The binder covers a patch of glutathione synthetase from Enterobacterales where the first strand of the chain lies alongside a helix and a second strand. Nonpolar side chains fill the middle of this surface, and charged ones line its rim. The binder is an antibody Fv, numbered sequentially along each chain. All structures and changes in binding described here come from computation, with no laboratory measurement.

Target sequence: MIKLGIVMDPIATINIKKDTSFAMLLEAQRRGYELHYMEMNDLYLINGEARARTRTLSVEQNYDKWYDFTGEQDLPLADLDVILMRKDPPFDTEFIYATYILERAGRERHAYRQQAAESARL

Starting design: VH: QVQLVESGPEMRKPGESLKISCKTSGYSSTFNYVAWVRQLPGKGLQWMGIINPYDSYTRYHPSVQGHVTMSTDSSLTTAYLQWSSLKASDTGIYYCARPSKDYPLDGALDSWGQGTLVTVSS VL: DIQLTQSPDSLAVSLGERATINCKSSQSLYDIILDKNLLAWYQHKSGQPPKLLFFWASKRASGVSDRFSGSGSGTDFTLTIDNLQAEDVALYYCQHSPILSSNFGQGTKLEIK

Here is the predicted structure of the unmutated complex.
């Protein structure tokens, strides 16, 4: 099972007509990937290990209800095959700490991040 | 660096079983998918399938589905390709290969075993 | 099922000249999740395993000479070898490379003229 993580702004607030992150979630679900939803404050470090509180996610193209949470778990980020960083600006201090956490997970087991790795160097 | 070491050449008769192996080694060898690619006599490269050793999640190319089985050992360092009943048309060279852990969801194969020659004849 | 057709099937090029190999897919190879065209190129010399040259159409793999270049997007892709040398004699393959499903092109044989 491919496990795809996503760190994004609250999914309840997105406009699914124009949201590229939502298009990615639909396609990942169509491929049969297990979707792990996170918001910025779900990421943390403990004893040097990068972890997150994730909610498993299902999505559909329904303007009244486009998402549903199907489970909840706390896991090492290294258990995810890929992590998409899809937070919109502004890129505040919380965002920079999130990119450090994601970078640590990438060192243990690969995690792909849109733009996050370049930001972590700052 | 990841190194992939395949088992040695095999000679068999049609109808016999065979299991060949691909062992990963190296200082920074971490878990990743293992793909199998073959070259039959006079043919080009053919992707046969891929396995995730962590959960045994497996995908086969339709042309080999039902004819071969991919598996891994409990240590997650050795992948296997096996036939319950070989055909003469299985004669060829069998490579194991791995995608880069740095680019998840991309299946381009940057590490290759040396190949296992399988000869099936009466 | 995405099919890849390489052209030409074989070519002979003089030392020091440019070799051009094309790969055409039956469907776009653009991947919205990765924001990349999932097209790889390989060099396969007899008696050796294949060697990755490019992935994402144009991103050079480690250890690949700058005489090689990859380009293209969507359905049309090109591998170019400048200043051809004798060591470049090989079979060349394109690959549509999503992680769970893949196909190779039929291969192109490159020879010295």
């Amino acid at each position: 099972m491919i496990k795809l993580g996503i760190v994004m702004d609250p999914i309840a607030t997105i406009n699914i007509k124009k949201d590229t992150s939502f298009a990615m979630l639909l396609e990942a679900q169509r491929r049969g990937y297990e979707l792990h939803y996170m918001e910025m404050n779900d990421l943390y470090l403990i004893n040097g290990e990068a972890r997150a509180r994730t909610r498993t996610l299902s999505v559909e193209q329904n303007y009244d209800k486009w998402y549903d949470f199907t489970g909840e778990q706390d896991l090492p980020l290294a258990d995810l095959d890929v992590i998409l960083m899809r937070k919109d600006p502004p890129f505040d201090t919380e965002f920079i700490y999130a990119t450090y956490i994601l970078e640590r997970a990438g060192r243990e087991r690969h995690a792909y991040r849109q733009q996050a790795a370049e930001s972590a160097r700052l | 660096q990841v190194q992939l070491v395949e088992s040695g050449p095999e000679m068999r008769k049609p109808g016999e079983s065979l299991k060949i192996s691909c062992k990963t080694s190296g200082y920074s060898s971490t878990f990743n998918y293992v793909a199998w690619v073959r070259q039959l006599p006079g043919k080009g490269l053919q992707w046969m399938g891929i396995i995730n050793p962590y959960d045994s999640y497996t995908r086969y190319h339709p042309s080999v589905q039902g004819h071969v089985t991919m598996s891994t050992d409990s240590s997650l360092t050795t992948a296997y390709l096996q036939w319950s009943s070989l055909k003469a048309s299985d004669t060829g060279i069998y490579y194991c290969a791995r995608p880069s852990k740095d680019y998840p969801l991309d299946g381009a194969l940057d590490s290759w075993g040396q190949g296992t020659l399988v000869t099936v004849s009466s | 099922d995405i099919q890849l057709t390489q052209s030409p099937d074989s070519l002979a090029v003089s030392l020091g000249e440019r070799a051009t190999i094309n790969c055409k897919s039956s469907q776009s190879l653009y991947d919205i999740i990765l924001d990349k065209n999932l097209l790889a190129w390989y060099q396969h010399k007899s008696g050796q395993p294949p060697k990755l040259l490019f992935f994402w159409a144009s991103k050079r793999a480690s250890g690949v000479s700058d005489r090689f270049s990859g380009s293209g997007s969507g359905t049309d892709f090109t591998l170019t070898i400048d200043n051809l040398q004798a060591e470049d004699v090989a079979l060349y393959y394109c690959q549509h490379s999503p992680i769970l499903s893949s196909n190779f092109g039929q291969g192109t044989k490159l020879e010295i003229k």

At the outset, heavy-chain Leu105 rests on target Ile2, Tyr33 and Val82, while light-chain Asp31, Ile32 and Ile33 meet the helix. Each trial alters the working design, the best so far, and is compared with it.

## Trial 1: Light-chain position 34

As a result of phenylalanine in place of light-chain Leu34, predicted affinity decreases. This CDR-L1 leucine has no stable contact with the target, and the variant has no reliable pose, so contacts do not explain the loss. Leucine stays.

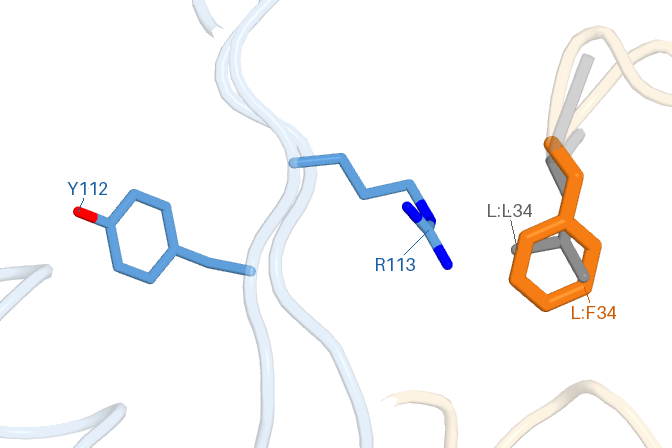
Phenylalanine in place of light-chain Leu34 near target Tyr112 and Arg113, with the old side chain gray, the new one orange and target residues blue. Here and below, any dashes link polar atoms that lie close in one sampled model; the text counts only contacts that most of the models share.

## Trial 2: Light-chain position 32

Due to glutamate in place of light-chain Ile32, the modelled interaction is severely undermined. The isoleucine lies against Glu27 on the target helix. The variant cannot be placed with confidence, but setting one carboxylate beside another probably replaces packing with repulsion. Isoleucine is retained.

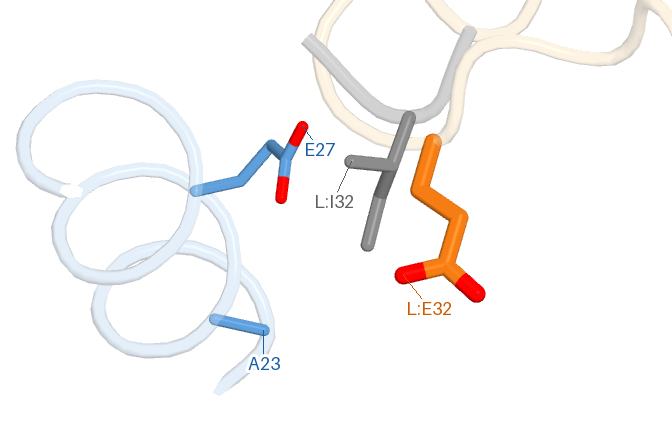
Glutamate in place of light-chain Ile32, overlaid on the earlier pose beside target Ala23 and Glu27.

## Trial 3: CDR-H2 and CDR-L1

With tryptophan in place of heavy-chain Tyr57 and threonine in place of light-chain Ile33, the antibody is predicted to be a far inferior binder. The tyrosine covers target Met1, and the isoleucine nestles among target Met24, Glu27, Ala28 and Arg31. Smaller, polar threonine may fill that site poorly, or tryptophan may crowd Met1. No dependable pose emerges, and both mutations are dropped.

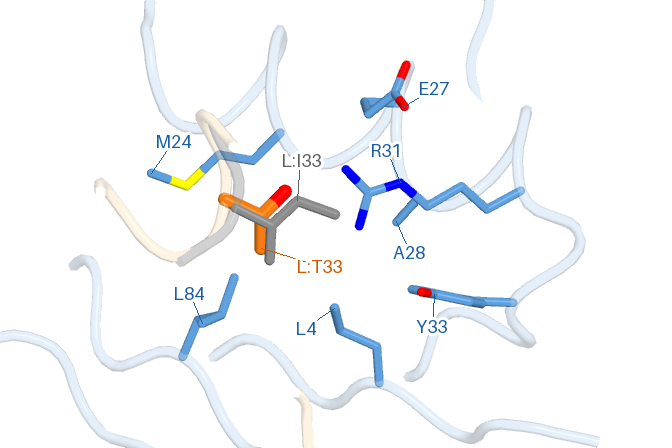
Threonine in place of light-chain Ile33, overlaid on the earlier pose among target Leu4, Met24, Glu27, Ala28 and Arg31.

## Trial 4: Heavy-chain position 105

As a result of tyrosine in place of heavy-chain Leu105, computed affinity falls sharply. From CDR-H3, leucine reaches the nonpolar cluster of target Ile2, Tyr33 and Val82. The variant's placement is uncertain, but a rigid ring with a hydroxyl is plausibly too long for this space. Leucine remains.

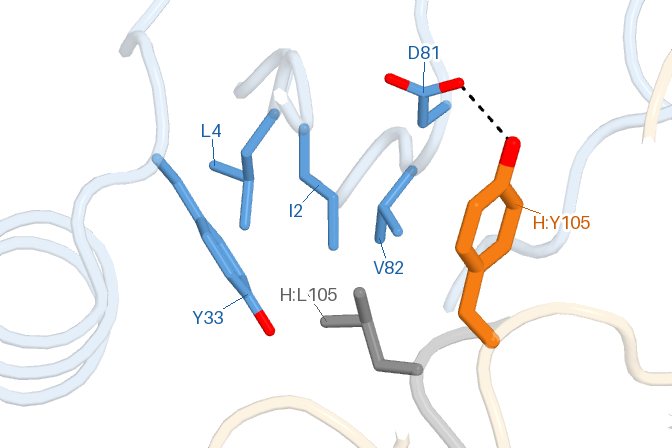
Tyrosine in place of heavy-chain Leu105, with target Ile2, Tyr33 and Val82.

## Trial 5: Heavy-chain positions 33 and 105

Due to isoleucine in place of both heavy-chain Tyr33 and Leu105, the predicted interaction is greatly weakened, leaving no trustworthy pose. The binder's tyrosine only grazes target Ile2 and Asp81. Isoleucine matches leucine in size but branches nearer the backbone, so shape may matter in the nonpolar cluster, although the lost ring could also be responsible. Neither mutation is kept.

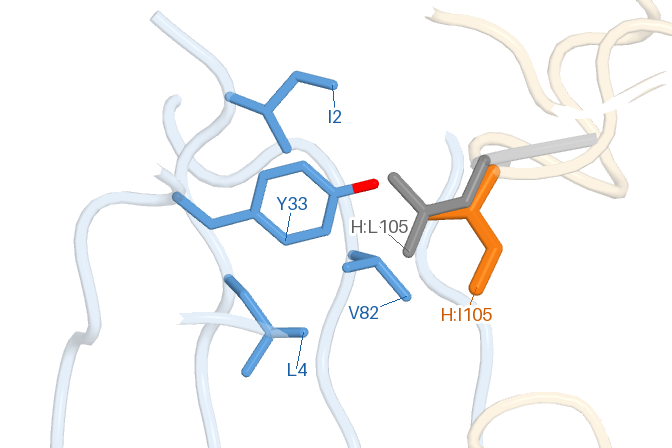
Isoleucine in place of heavy-chain Leu105, overlaid on the earlier pose near target Ile2, Tyr33 and Val82.

## Trial 6: Heavy-chain position 54

With histidine in place of heavy-chain Tyr54, the antibody is expected to be a superior binder. Neither ring makes lasting contact with the target, so the effect appears indirect. Heavy-chain Thr30 now meets target Arg109, and light-chain Ile32 and Ile33 reach target Met24 and Leu4 respectively, while heavy-chain Pro104 leaves target Val82. Histidine enters the working design.

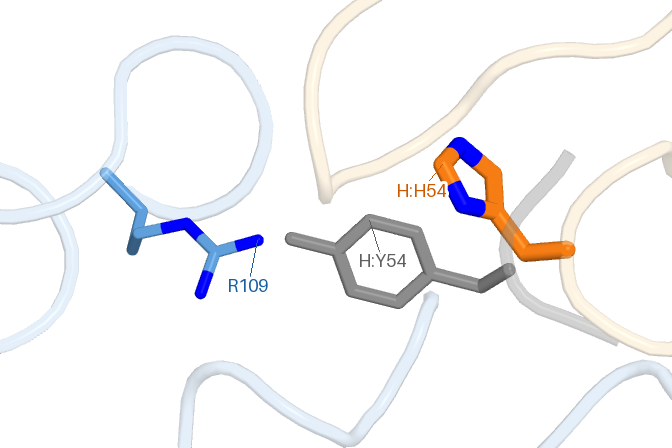
Histidine in place of heavy-chain Tyr54, with target Arg109.

## Trial 7: Light-chain position 31

As a result of threonine in place of light-chain Asp31, predicted affinity drops steeply. Aspartate forms a salt bridge with target Arg31, which neutral threonine cannot reproduce. The variant finds no convincing pose, suggesting that this charge pair helps anchor CDR-L1 on the helix. Aspartate stays.

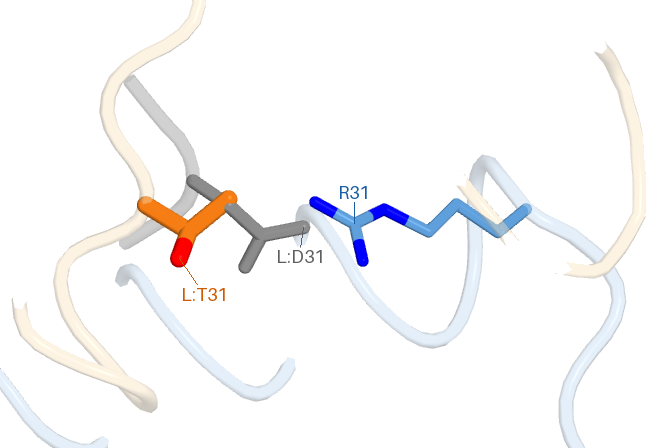
Threonine in place of light-chain Asp31, overlaid on the earlier pose beside target Arg31.

## Trial 8: Position 101 of each chain

Due to proline in place of heavy-chain Lys101 and glutamate in place of light-chain Ser101, the computed interaction is reinforced. Proline leans on target His110 as lysine does, and neither serine nor glutamate holds a contact. Proline may stiffen CDR-H3, but the contacts offer no explanation and neither mutation can be credited alone. Both are carried forward.

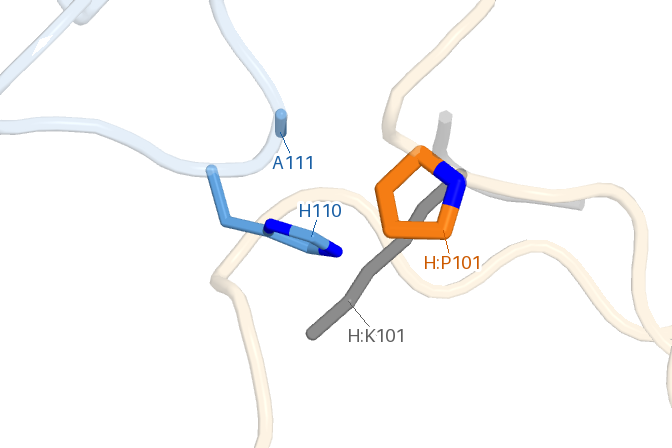
Proline in place of heavy-chain Lys101, next to target His110 and Ala111.

## Trial 9: Heavy-chain positions 102 and 105

With arginine in place of heavy-chain Asp102 and phenylalanine in place of heavy-chain Leu105, the antibody is modelled as a much poorer binder, with no secure pose. Aspartate only brushes target His110, whereas leucine sits in the nonpolar cluster. The result echoes the earlier aromatic replacement of Leu105, though the charge reversal may contribute. Both are discarded.

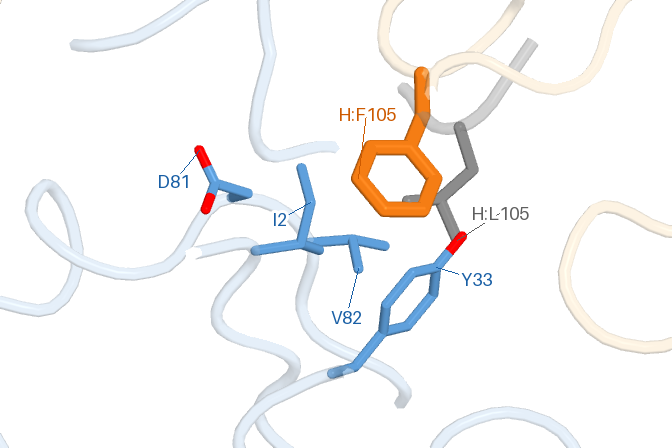
Phenylalanine in place of heavy-chain Leu105, with target Ile2, Tyr33, Asp81 and Val82.

## Trial 10: CDR-H2, CDR-H3 and CDR-L2

The heavy chain receives serine in place of His54, glutamate in place of Tyr57 and phenylalanine in place of Leu109, and the light chain threonine in place of Ser58. As a result, predicted affinity holds. Glutamate trades tyrosine's packing on target Met1 for a hydrogen bond to its backbone, perhaps an even exchange. The other three positions make no consistent contact before or after. Elsewhere, the heavy-chain Asp102 backbone bonds to target Arg113, and light-chain Ile32 reaches target Ala23. The working design is unchanged.

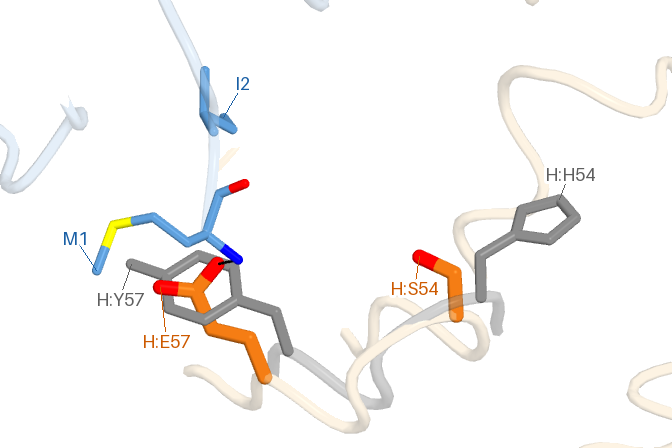
Glutamate in place of heavy-chain Tyr57 and serine in place of heavy-chain His54, with target Met1 and Ile2.

## Trial 11: CDR-H2 and CDR-L3

With phenylalanine in place of heavy-chain Tyr57 and valine in place of light-chain Ile99, the modelled interaction is essentially undisturbed. Phenylalanine still covers target Met1, so the hydroxyl seems dispensable. The shorter valine only skims target Ile2, on which isoleucine packs. Heavy-chain Pro104 gains contact with target Ala111, while light-chain Ile33 loses target Arg31. Neither mutation is adopted.

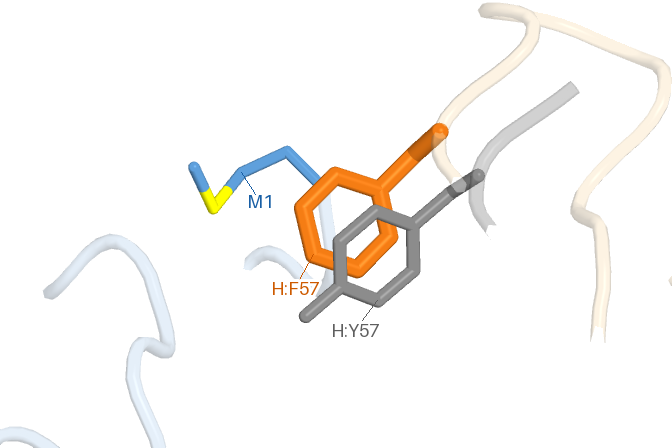
Phenylalanine in place of heavy-chain Tyr57, beside target Met1.

## Trial 12: CDR-H1 and CDR-H3

The heavy chain takes arginine in place of Thr30, aspartate in place of Asn32, asparagine in place of Ser100 and serine in place of Asp102. With these installed, the antibody is predicted to be a better binder.

The pose shifts. Threonine's hydrogen bond to target Arg109 gives way to an arginine that lies along target Asp79 and bonds to its backbone, despite the like charge of target Lys3 nearby. The other three new residues hold no contacts. Light-chain Glu101 now forms a salt bridge with target Arg30, while light-chain Ile33 loses target Met24. The new polar links may account for the gain, but no mutation is isolated. All four join the working design.

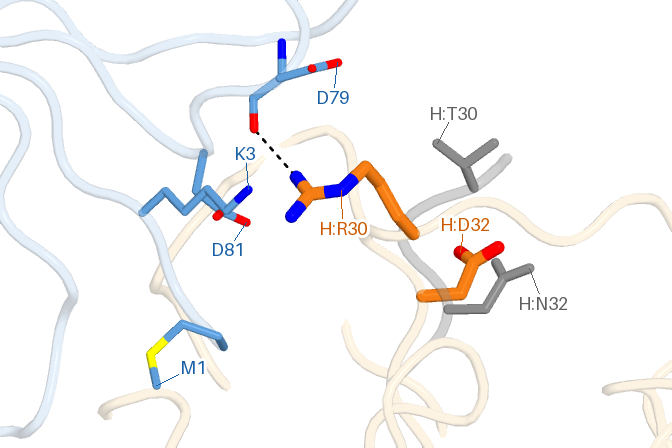
Arginine in place of heavy-chain Thr30 and aspartate in place of heavy-chain Asn32, near target Lys3, Asp79 and Asp81, with the old binder overlaid on the new pose.

## Trial 13: CDR-H1, CDR-L1 and CDR-L3

Phenylalanine stands in place of heavy-chain Tyr33, and the light chain has valine in place of Ile32, methionine in place of Ile99 and phenylalanine in place of Leu100. As a result, computed affinity decreases greatly. Light-chain Ile32 packs against target Met24 and Glu27, and the other three original residues all bear on target Ile2. Reshaping so many nonpolar contacts may spoil the fit, but no credible pose emerges and the cause is unresolved. All four are set aside.

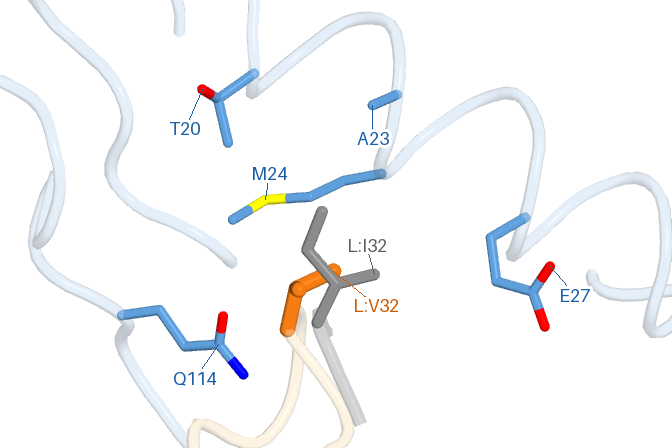
Valine in place of light-chain Ile32, overlaid on the earlier pose near target Ala23, Met24 and Glu27.

## Trial 14: Heavy-chain positions 30 and 102

Due to threonine in place of heavy-chain Arg30 and aspartate in place of heavy-chain Ser102, the predicted interaction is undermined. Neither restored residue keeps a contact, and the hold on target Asp79 is gone. As the pose moves, heavy-chain Arg59 loses its hydrogen bond to the target Arg31 backbone, light-chain Leu100 leaves target Tyr33, and the light-chain Glu101 salt bridge breaks. Arginine, serine or both seem to support the newer pose, and both stay.

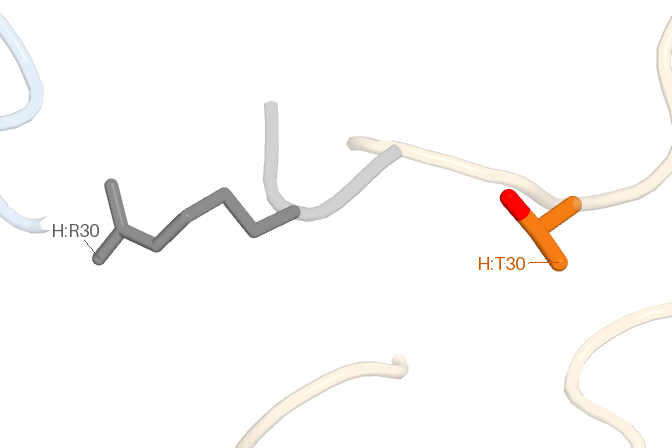
Threonine in place of heavy-chain Arg30, with the old binder overlaid on the new pose and no target residue close enough to draw.

## Trial 15: CDR-H1 and CDR-L3

With leucine in place of heavy-chain Phe31 and valine in place of light-chain Leu100, the antibody is expected to be a roughly equivalent binder. Phenylalanine spans target Asp79, Asp81 and Arg109, whereas leucine keeps only Asp81. Valine loosens the packing on target Ile2 and Tyr33. New contacts may compensate, including a hydrogen bond from heavy-chain Tyr33 to target Asp81 and packing of heavy-chain Tyr57 on target Ile2. The working design stands.

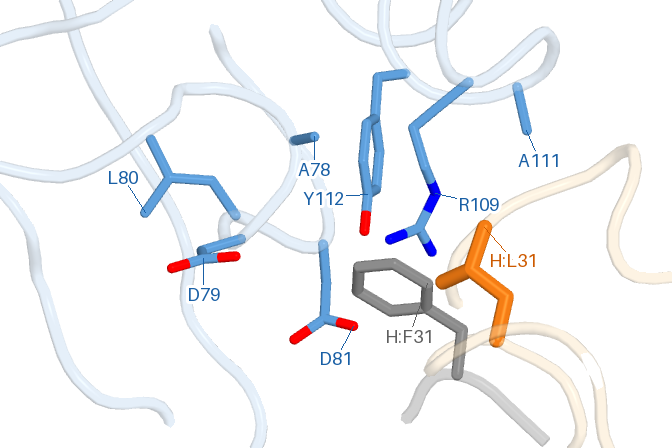
Leucine in place of heavy-chain Phe31, with target Asp79, Asp81 and Arg109.

## Trial 16: Light-chain position 99

As a result of methionine in place of light-chain Ile99, modelled affinity is about the same. Both nonpolar side chains rest on target Ile2. This suggests that methionine alone does not cause the loss in trial 13. Isoleucine is kept.

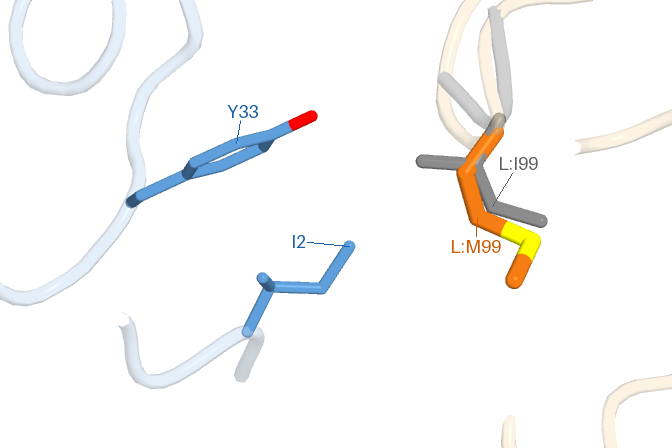
Methionine in place of light-chain Ile99, beside target Ile2 and Tyr33.

## Trial 17: Light-chain position 34

Due to asparagine in place of light-chain Leu34, the computed interaction is badly undermined. Asparagine gains a backbone hydrogen bond to target Arg113, where leucine has no regular contact. However, the pose shifts, breaking the same Arg59, Leu100 and Glu101 contacts of the binder as in trial 14. Since phenylalanine also fares worse here, leucine may help shape CDR-L1. It is retained.

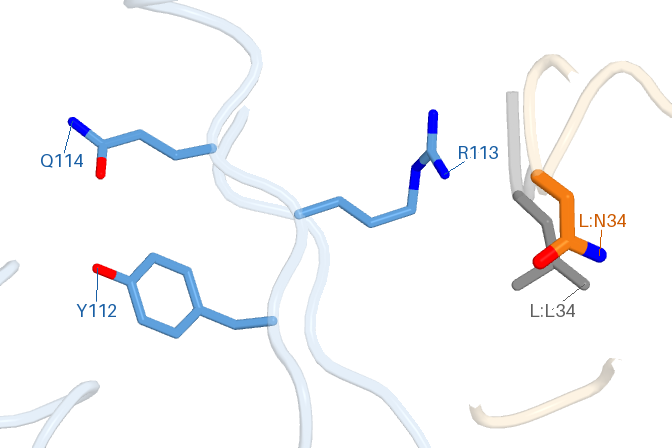
Asparagine in place of light-chain Leu34, near target Tyr112, Arg113 and Gln114.

## What the target asks of a binder

The best design is that of trial 12, combining heavy-chain Arg30, Asp32, His54, Asn100, Pro101 and Ser102 with light-chain Glu101. It is predicted to bind far better than the starting design, with moderate confidence in its interface.

Final design: VH: QVQLVESGPEMRKPGESLKISCKTSGYSSRFDYVAWVRQLPGKGLQWMGIINPHDSYTRYHPSVQGHVTMSTDSSLTTAYLQWSSLKASDTGIYYCARPNPSYPLDGALDSWGQGTLVTVSS VL: DIQLTQSPDSLAVSLGERATINCKSSQSLYDIILDKNLLAWYQHKSGQPPKLLFFWASKRASGVSDRFSGSGSGTDFTLTIDNLQAEDVALYYCQHSPILESNFGQGTKLEIK

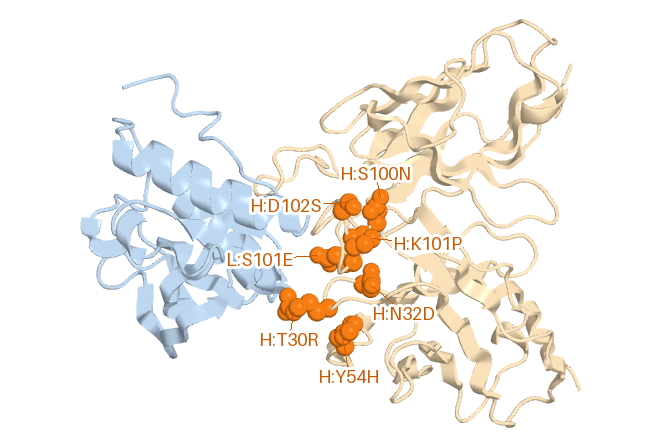
The final complex, with the target pale blue, the binder pale orange and side chains that differ from the start as orange spheres.

The predictions favor a closely fitted aliphatic core: leucine at heavy-chain 105 against target Ile2, Tyr33 and Val82, and isoleucines at light-chain 32 and 33 along the helix. At the rim, they favor acidic residues at light-chain 31 and 101, facing target Arg31 and Arg30 respectively. They also favor arginine at heavy-chain 30, beside target Asp79, together with serine at heavy-chain 102. Heavy-chain positions 31 and 57 and light-chain positions 99 and 100 allow some variation, though mostly tested in combination.

The modelled outcomes argue against an aromatic ring at heavy-chain 105, an acid facing target Glu27, and removal of the charge at light-chain 31. They also caution against overlooking residues without target contacts, favoring histidine over tyrosine at heavy-chain 54 and leucine over phenylalanine or asparagine at light-chain 34.